The binder covers a surface made of the target's extended N-terminal segment and a neighbouring patch of largely hydrophobic helix faces. The target is a ribbon-helix-helix domain-containing protein from Paraburkholderia, and the binder is a helical minibinder of 76 residues. All structures and outcomes here are computed predictions, not laboratory measurements.

Target sequence: MPITQYCNFSADLARPRQRSVRVNGLATCLRLEEVYWTIIEKLAREESLTVGKLISRWALEMDLAHEDVWNFTGYVRVICVVQLMKRSGSMPVDGAASSSGLADTRDVQ

Starting binder: SNELEEIIEALGFKEGEDPKSRLIDVVTILKFLAEEEGKDPEAFKKELIEVVKELMEKYGENPEPYVKIAENILNN

Co-folded model of the target and the binder:
Amino acid sequence: MPITQYCNFSADLARPRQRSVRVNGLATCLRLEEVYWTIIEKLAREESLTVGKLISRWALEMDLAHEDVWNFTGYVRVICVVQLMKRSGSMPVDGAASSSGLADTRDVQ
Amino acid sequence: SNELEEIIEALGFKEGEDPKSRLIDVVTILKFLAEEEGKDPEAFKKELIEVVKELMEKYGENPEPYVKIAENILNN
């Protein structure tokens, strides 16, 4: 396949970027590829949270699930993907439930 | 032209990790980005699957199981 017309993403998405974020009161340095920061920022915005608060929630959920995590950055990457998979498996509720009477739910039909 | 392969390699073929598990992550991420950019989903799927196939063949791997993984994600 010589030419990609619809898959022409910038390699900058894979460039690592270190940011300091406050996770449960502690300044935590995370080195994640740019695309993960994009995902985290969008998910945080959708839930009306800061990036730090979203990551803090994920860290708390990790502790409550008793996960043996020795690579927090790797855990964050996994959770980003899990959150994206959940979005693909179901339609956002706001468009379907609150507008009841419409058949257009954007669900997987 | 080779940027997609570079992205897949950088995100998906990290040493010490299962390549099939990482491919799931990469295809999931790229699907999300394509949806955010409003790209045609069928054309995107076709191109991405061909790149995955070429990349696996470049590494000397049988591409079939990787193509199936990508299809499962992209058909959801």

Each trial edits the best design so far and is compared with it. Edits carry forward only where stated.

Q: Say whether F32D+L33V raises predicted binding.

A: It doesn't; it lowers it sharply. Before the edits, F32 in binder helix 2 rests against target I39, K42 and L84, and binder L33 meets target F9 and V35. The variant cannot be placed reliably. A charge in place of the ring, beside a shortened neighbour, probably leaves this hydrophobic patch poorly covered.

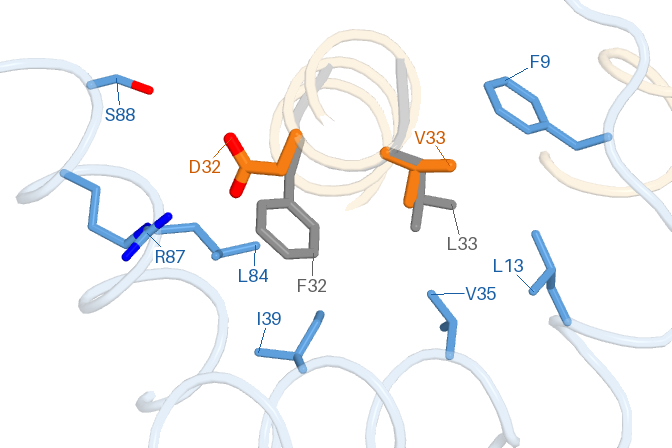
F32D+L33V on the earlier pose near target F9, V35, I39 and L84, with old side chains gray, new ones orange and target residues blue. Only one of the repeated predictions is pictured each time, with dashes for its possible hydrogen bonds; the text follows the consensus of the predictions, so the two can differ.

Q: Describe the change in predicted affinity resulting from I7E+E50V.

A: Predicted affinity falls steeply, and no dependable pose remains. Binder I7 originally lies against target F9, S10 and A11, while binder E50 has no stable partner. Burying a charge at position 7 is the likelier cause.

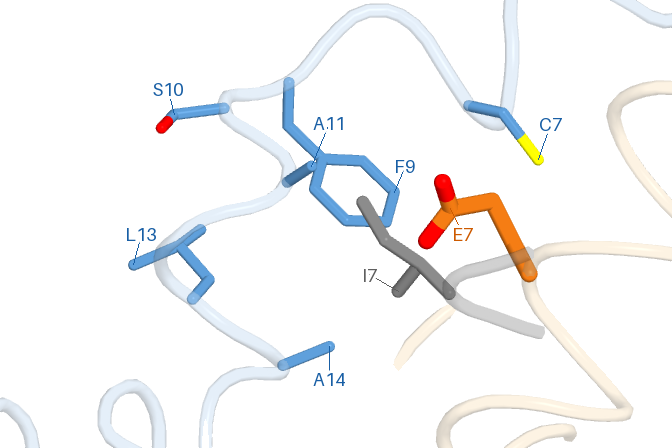
I7E beside target F9, S10 and A11.

Q: After E37L+F44H+E54Q, is the binder predicted to attach better?

A: No, much less well, and its placement becomes uncertain. Beforehand, binder F44 nestles among target Y6, C7 and F9, binder E37 grazes target F9, and binder E54 meets target M1. Histidine may be too small and polar to replace F44, though that edit is not tested alone.

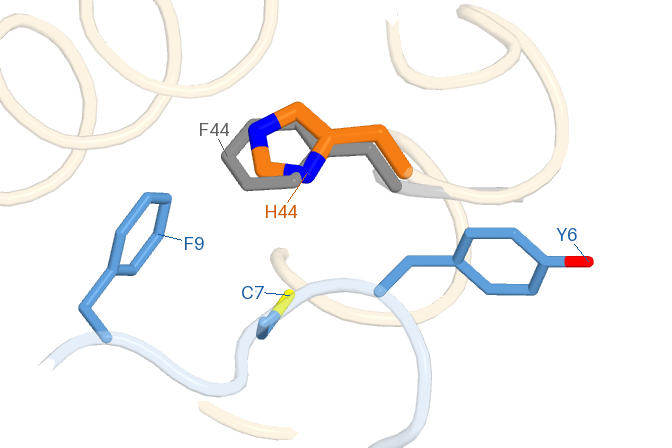
F44H on the earlier pose, with target Y6, C7 and F9.

Q: What is the expected binding outcome of L48R+E50L+V51I?

A: Probably greatly diminished binding, with no clear bound arrangement. In the starting helix 3, binder L48 brushes target C7, binder V51 contacts target M1, and binder E50 makes no lasting contact. A long, charged arginine at 48 could disturb either the interface or the binder's own packing.

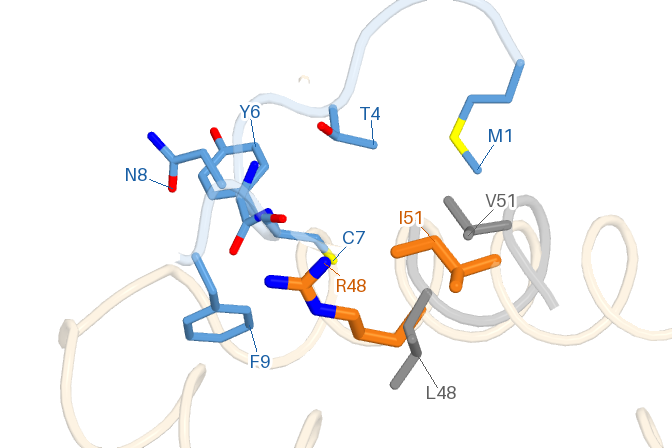
L48R+V51I on the earlier pose, near target M1, Y6 and C7.

Q: Say whether L11F+K14A raises predicted binding.

A: It doesn't; it lowers it. Binder F11 keeps leucine's contacts with target A14 and E33 and adds V35 and Y36. In the binder's loop, K14A removes a salt bridge to target E33, along with a like-charge approach to target R77. The added packing may not repay the lost bridge, or the ring itself may fit poorly.

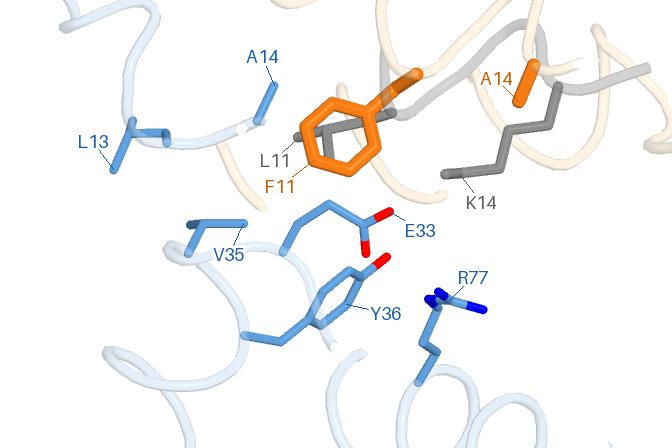
L11F+K14A with target A14, E33, V35, Y36 and R77.

Q: Describe the change in predicted affinity resulting from I7Y+R22W+E47Y.

A: Predicted affinity drops heavily, leaving no trustworthy pose. Binder E47 originally hydrogen-bonds to the backbone of target Q5, Y6 and C7, a carboxylate grip that tyrosine is unlikely to reproduce. New rings at binder 7, beside target F9, and binder 22, at the edge of target Y36, may also contribute.

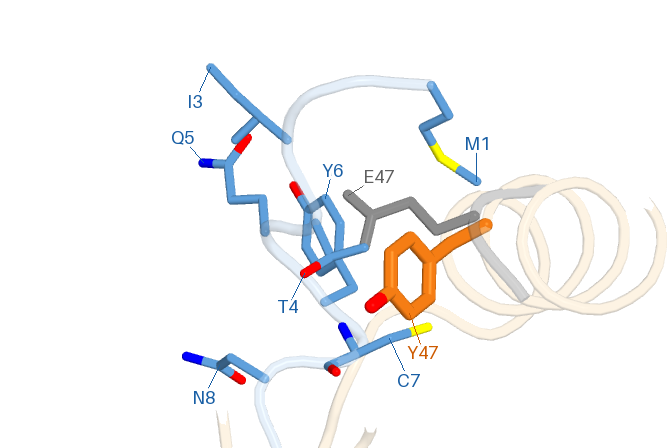
E47Y on the earlier pose, along target T4, Q5, Y6 and C7.

Q: After I7L+E54V, is the binder predicted to attach better?

A: Yes, it is, and both edits enter the best design so far. Binder position 7 trades target F9, S10 and A11 for L13 and A14, while binder 54 moves from target M1 to P2. Binder E3 gains a hydrogen bond to target S10 but stops packing against A11. Both new side chains find nonpolar partners, so either could explain the gain.

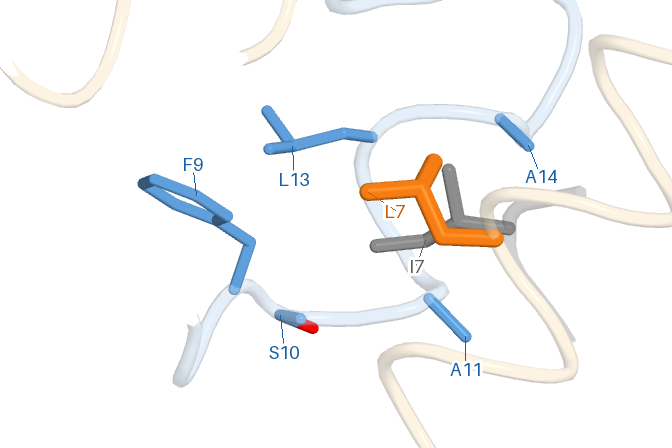
I7L among target F9, S10, A11, L13 and A14.

Q: What is the expected binding outcome of L11F+K14A+D25A?

A: Probably much weaker binding, and the binder finds no settled position. The edits enlarge binder L11 beside target A14, E33 and V35, remove the lysine that pairs with E33, and trim binder D25, which leans on target V81. D25A may deepen the earlier loss from L11F+K14A, but the underlying design also differs.

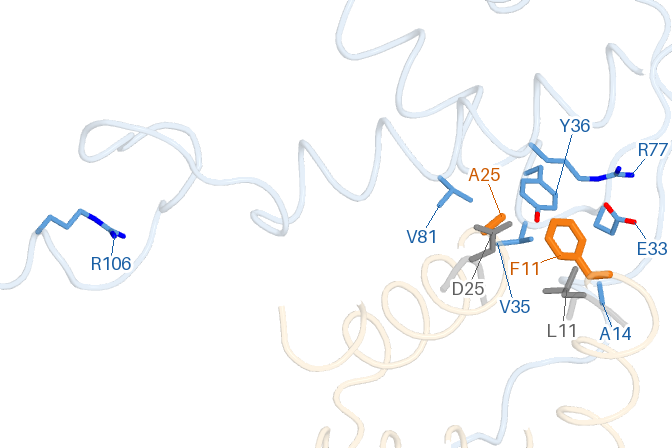
L11F+D25A near target A14, E33, V35 and V81.

Q: Say whether E6K+V26I+E37Q raises predicted binding.

A: It does, and all three edits join the best design so far. Binder Q37 sits against target F9, which glutamate only skims, and binder F32 gains target T38. A neutral amide plausibly suits the F9 ring better, but the credit is shared: binder 6 still just grazes target A11, and binder 26, with no steady target contact, might act through the fold. The gain comes despite binder E3 losing its bond to target S10, and binder L11 leaving target E33 and V35.

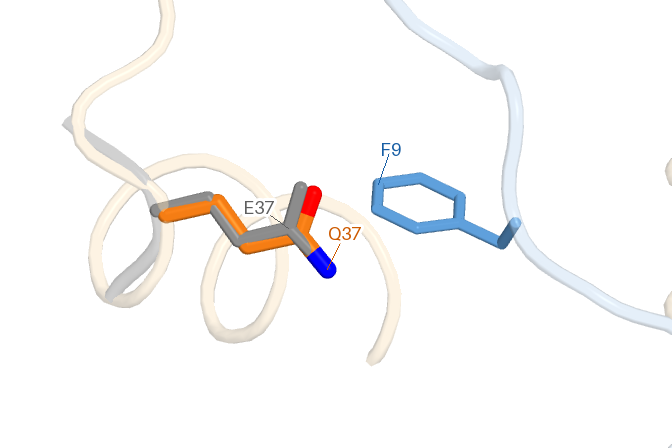
E37Q beside target F9.

Q: Describe the change in predicted affinity resulting from E5S+F32I.

A: Predicted affinity falls sharply, and the pose is unresolved. Beforehand, binder E5 touches target M1, and binder F32 spans target T38, I39, K42, L84 and R87. Isoleucine is hydrophobic too, but probably cannot cover the same breadth as a ring.

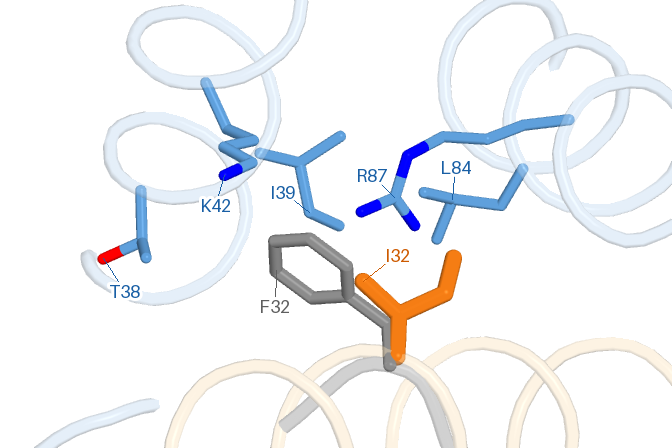
F32I on the earlier pose, with target T38, I39, K42, L84 and R87.

Q: After L4I+D25A+E50K, is the binder predicted to attach better?

A: No, far less well, with no reliable placement. Binder L4 contacts target C7 before the edits, binder D25 meets target V81, and binder E50 hardly reaches target P2. Altered branching at 4 or lost reach at 25 seems the likelier cause.

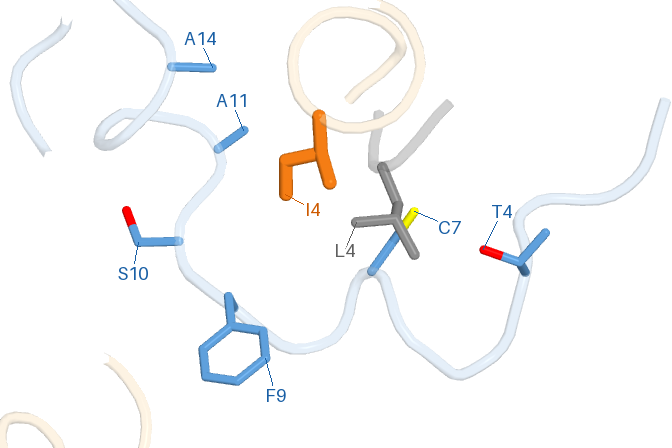
L4I near target T4, C7 and F9.

Q: What is the expected binding outcome of E3R+L48Q?

A: Probably severely diminished binding, without a convincing pose. In the best design so far, binder E3 hydrogen-bonds to the backbone of target A11, and binder L48 rests on target C7. Reversing the charge may break that bond, while glutamine may weaken nonpolar packing.

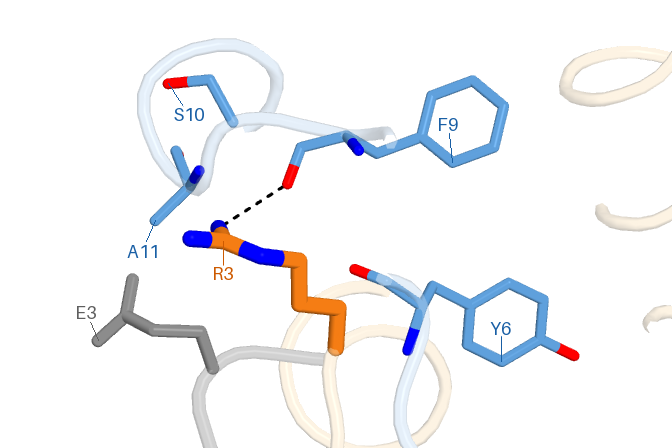
E3R near target F9, S10 and A11.

Q: Say whether L4I+D25A+E57K raises predicted binding.

A: It doesn't; it lowers it greatly, again with uncertain placement. Binder E57 has no regular target partner. Suspicion therefore falls on the repeated L4I+D25A pair, facing target C7 and V81, although their effects cannot be separated.

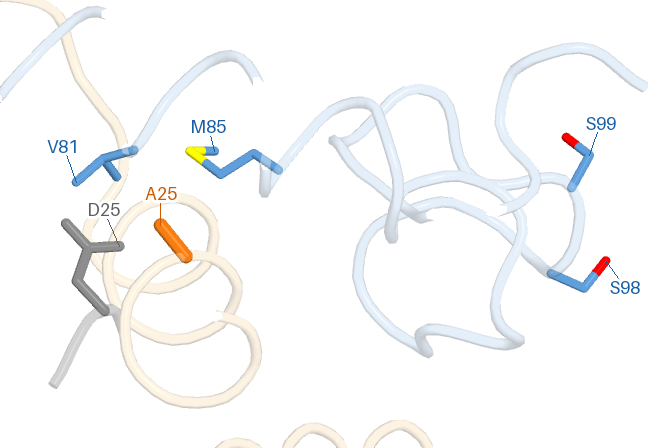
D25A beside target V81 and M85.

Q: Describe the change in predicted affinity resulting from L30H+E47G.

A: Predicted affinity plunges, and no firm pose emerges. Histidine brings polarity where binder L30 meets target F9. Glycine removes the side chain with which binder E47 holds the target backbone from Q5 to C7, and may also loosen helix 3.

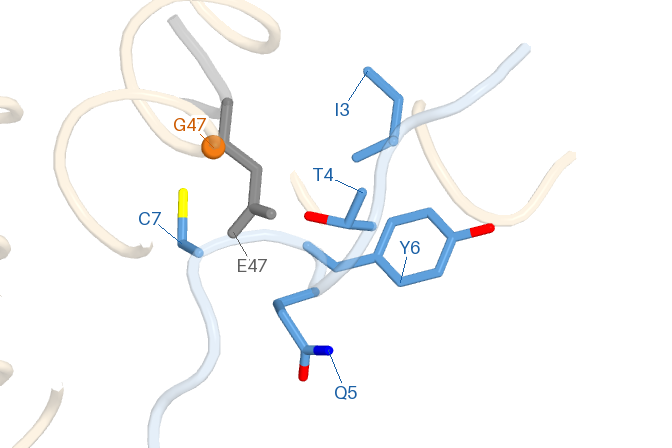
E47G along target T4, Q5, Y6 and C7.

Q: After I24M+D25Q+L48I, is the binder predicted to attach better?

A: No, about as before, so the edits are not kept. Binder Q25 retains target V81 and binder I48 retains target C7, while binder 24 eases off target M85 and brushes P92. Binder L4, I29 and K39 lose their links to target C7, I39 and N8, respectively. The tolerance suggests that position 25 does not require a negative charge.

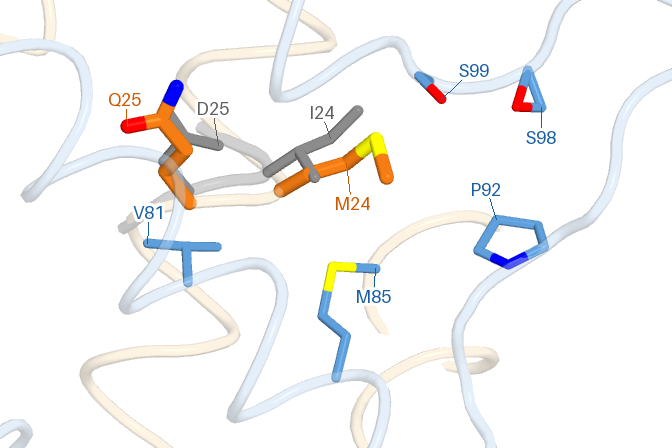
I24M+D25Q near target V81, M85 and P92.

Q: What is the expected binding outcome of L7I+Q37K?

A: Probably much diminished binding. Binder position 7 leaves target L13 and A14 for F9 and S10, while binder K37 still meets F9. Binder L4 shifts from target C7 to F9, and binder E5 and F32 lose target M1 and T38, respectively. This fits a preference for leucine at 7, though the new charge at 37 may matter too.

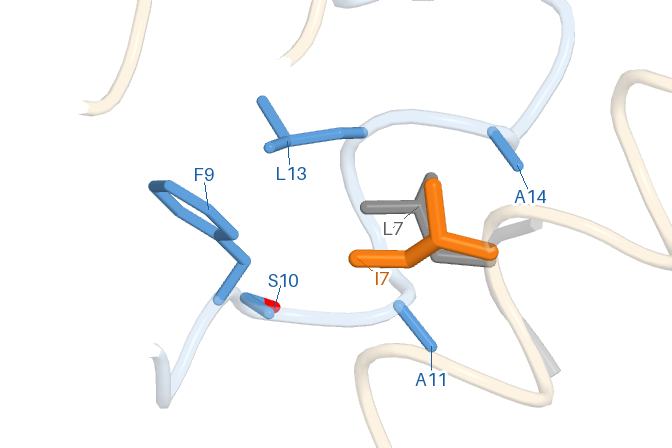
L7I among target F9, S10, L13 and A14.

The best design overall carries E6K+I7L+V26I+E37Q+E54V. It is predicted to bind far better than the start, with a confidently modelled interface.

Final binder: SNELEKLIEALGFKEGEDPKSRLIDIVTILKFLAEEQGKDPEAFKKELIEVVKVLMEKYGENPEPYVKIAENILNN

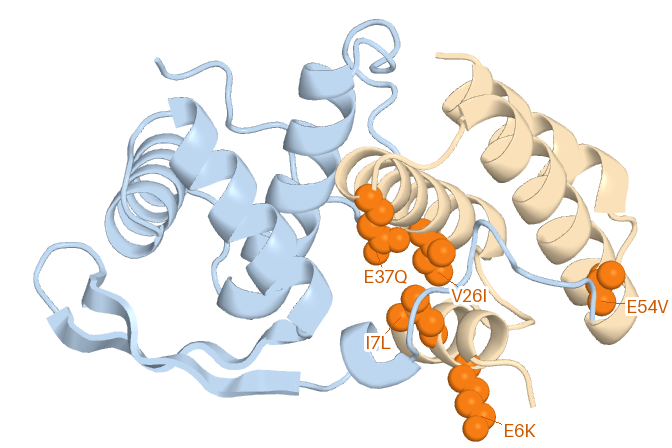
The final complex, with the target pale blue, the binder pale orange and side chains that differ from the start as orange spheres.

Because every trial combines edits, preferences at single positions are inferences. Against the target's helices, the predictions favor a broad aromatic ring at binder 32 and leucines at 7 and 33. Binder I29 and the salt bridges from binder E36 to target K42 and R87 complete that face, though neither position is varied. Along the target's N-terminal segment, they favor binder E47 for backbone hydrogen bonds, F44 and L30 around target F9, neutral glutamine at binder 37, and aliphatic side chains at binder 4 and 48 beside target C7.

The predictions disfavor designs that put charged or polar side chains at binder 7, 30, 32, 44 or 48, replace binder E3, K14 or E47, or shorten binder 25 to alanine. Even swapping leucine for isoleucine calls for care at 4 and 7, where shape appears to matter as well as hydrophobicity.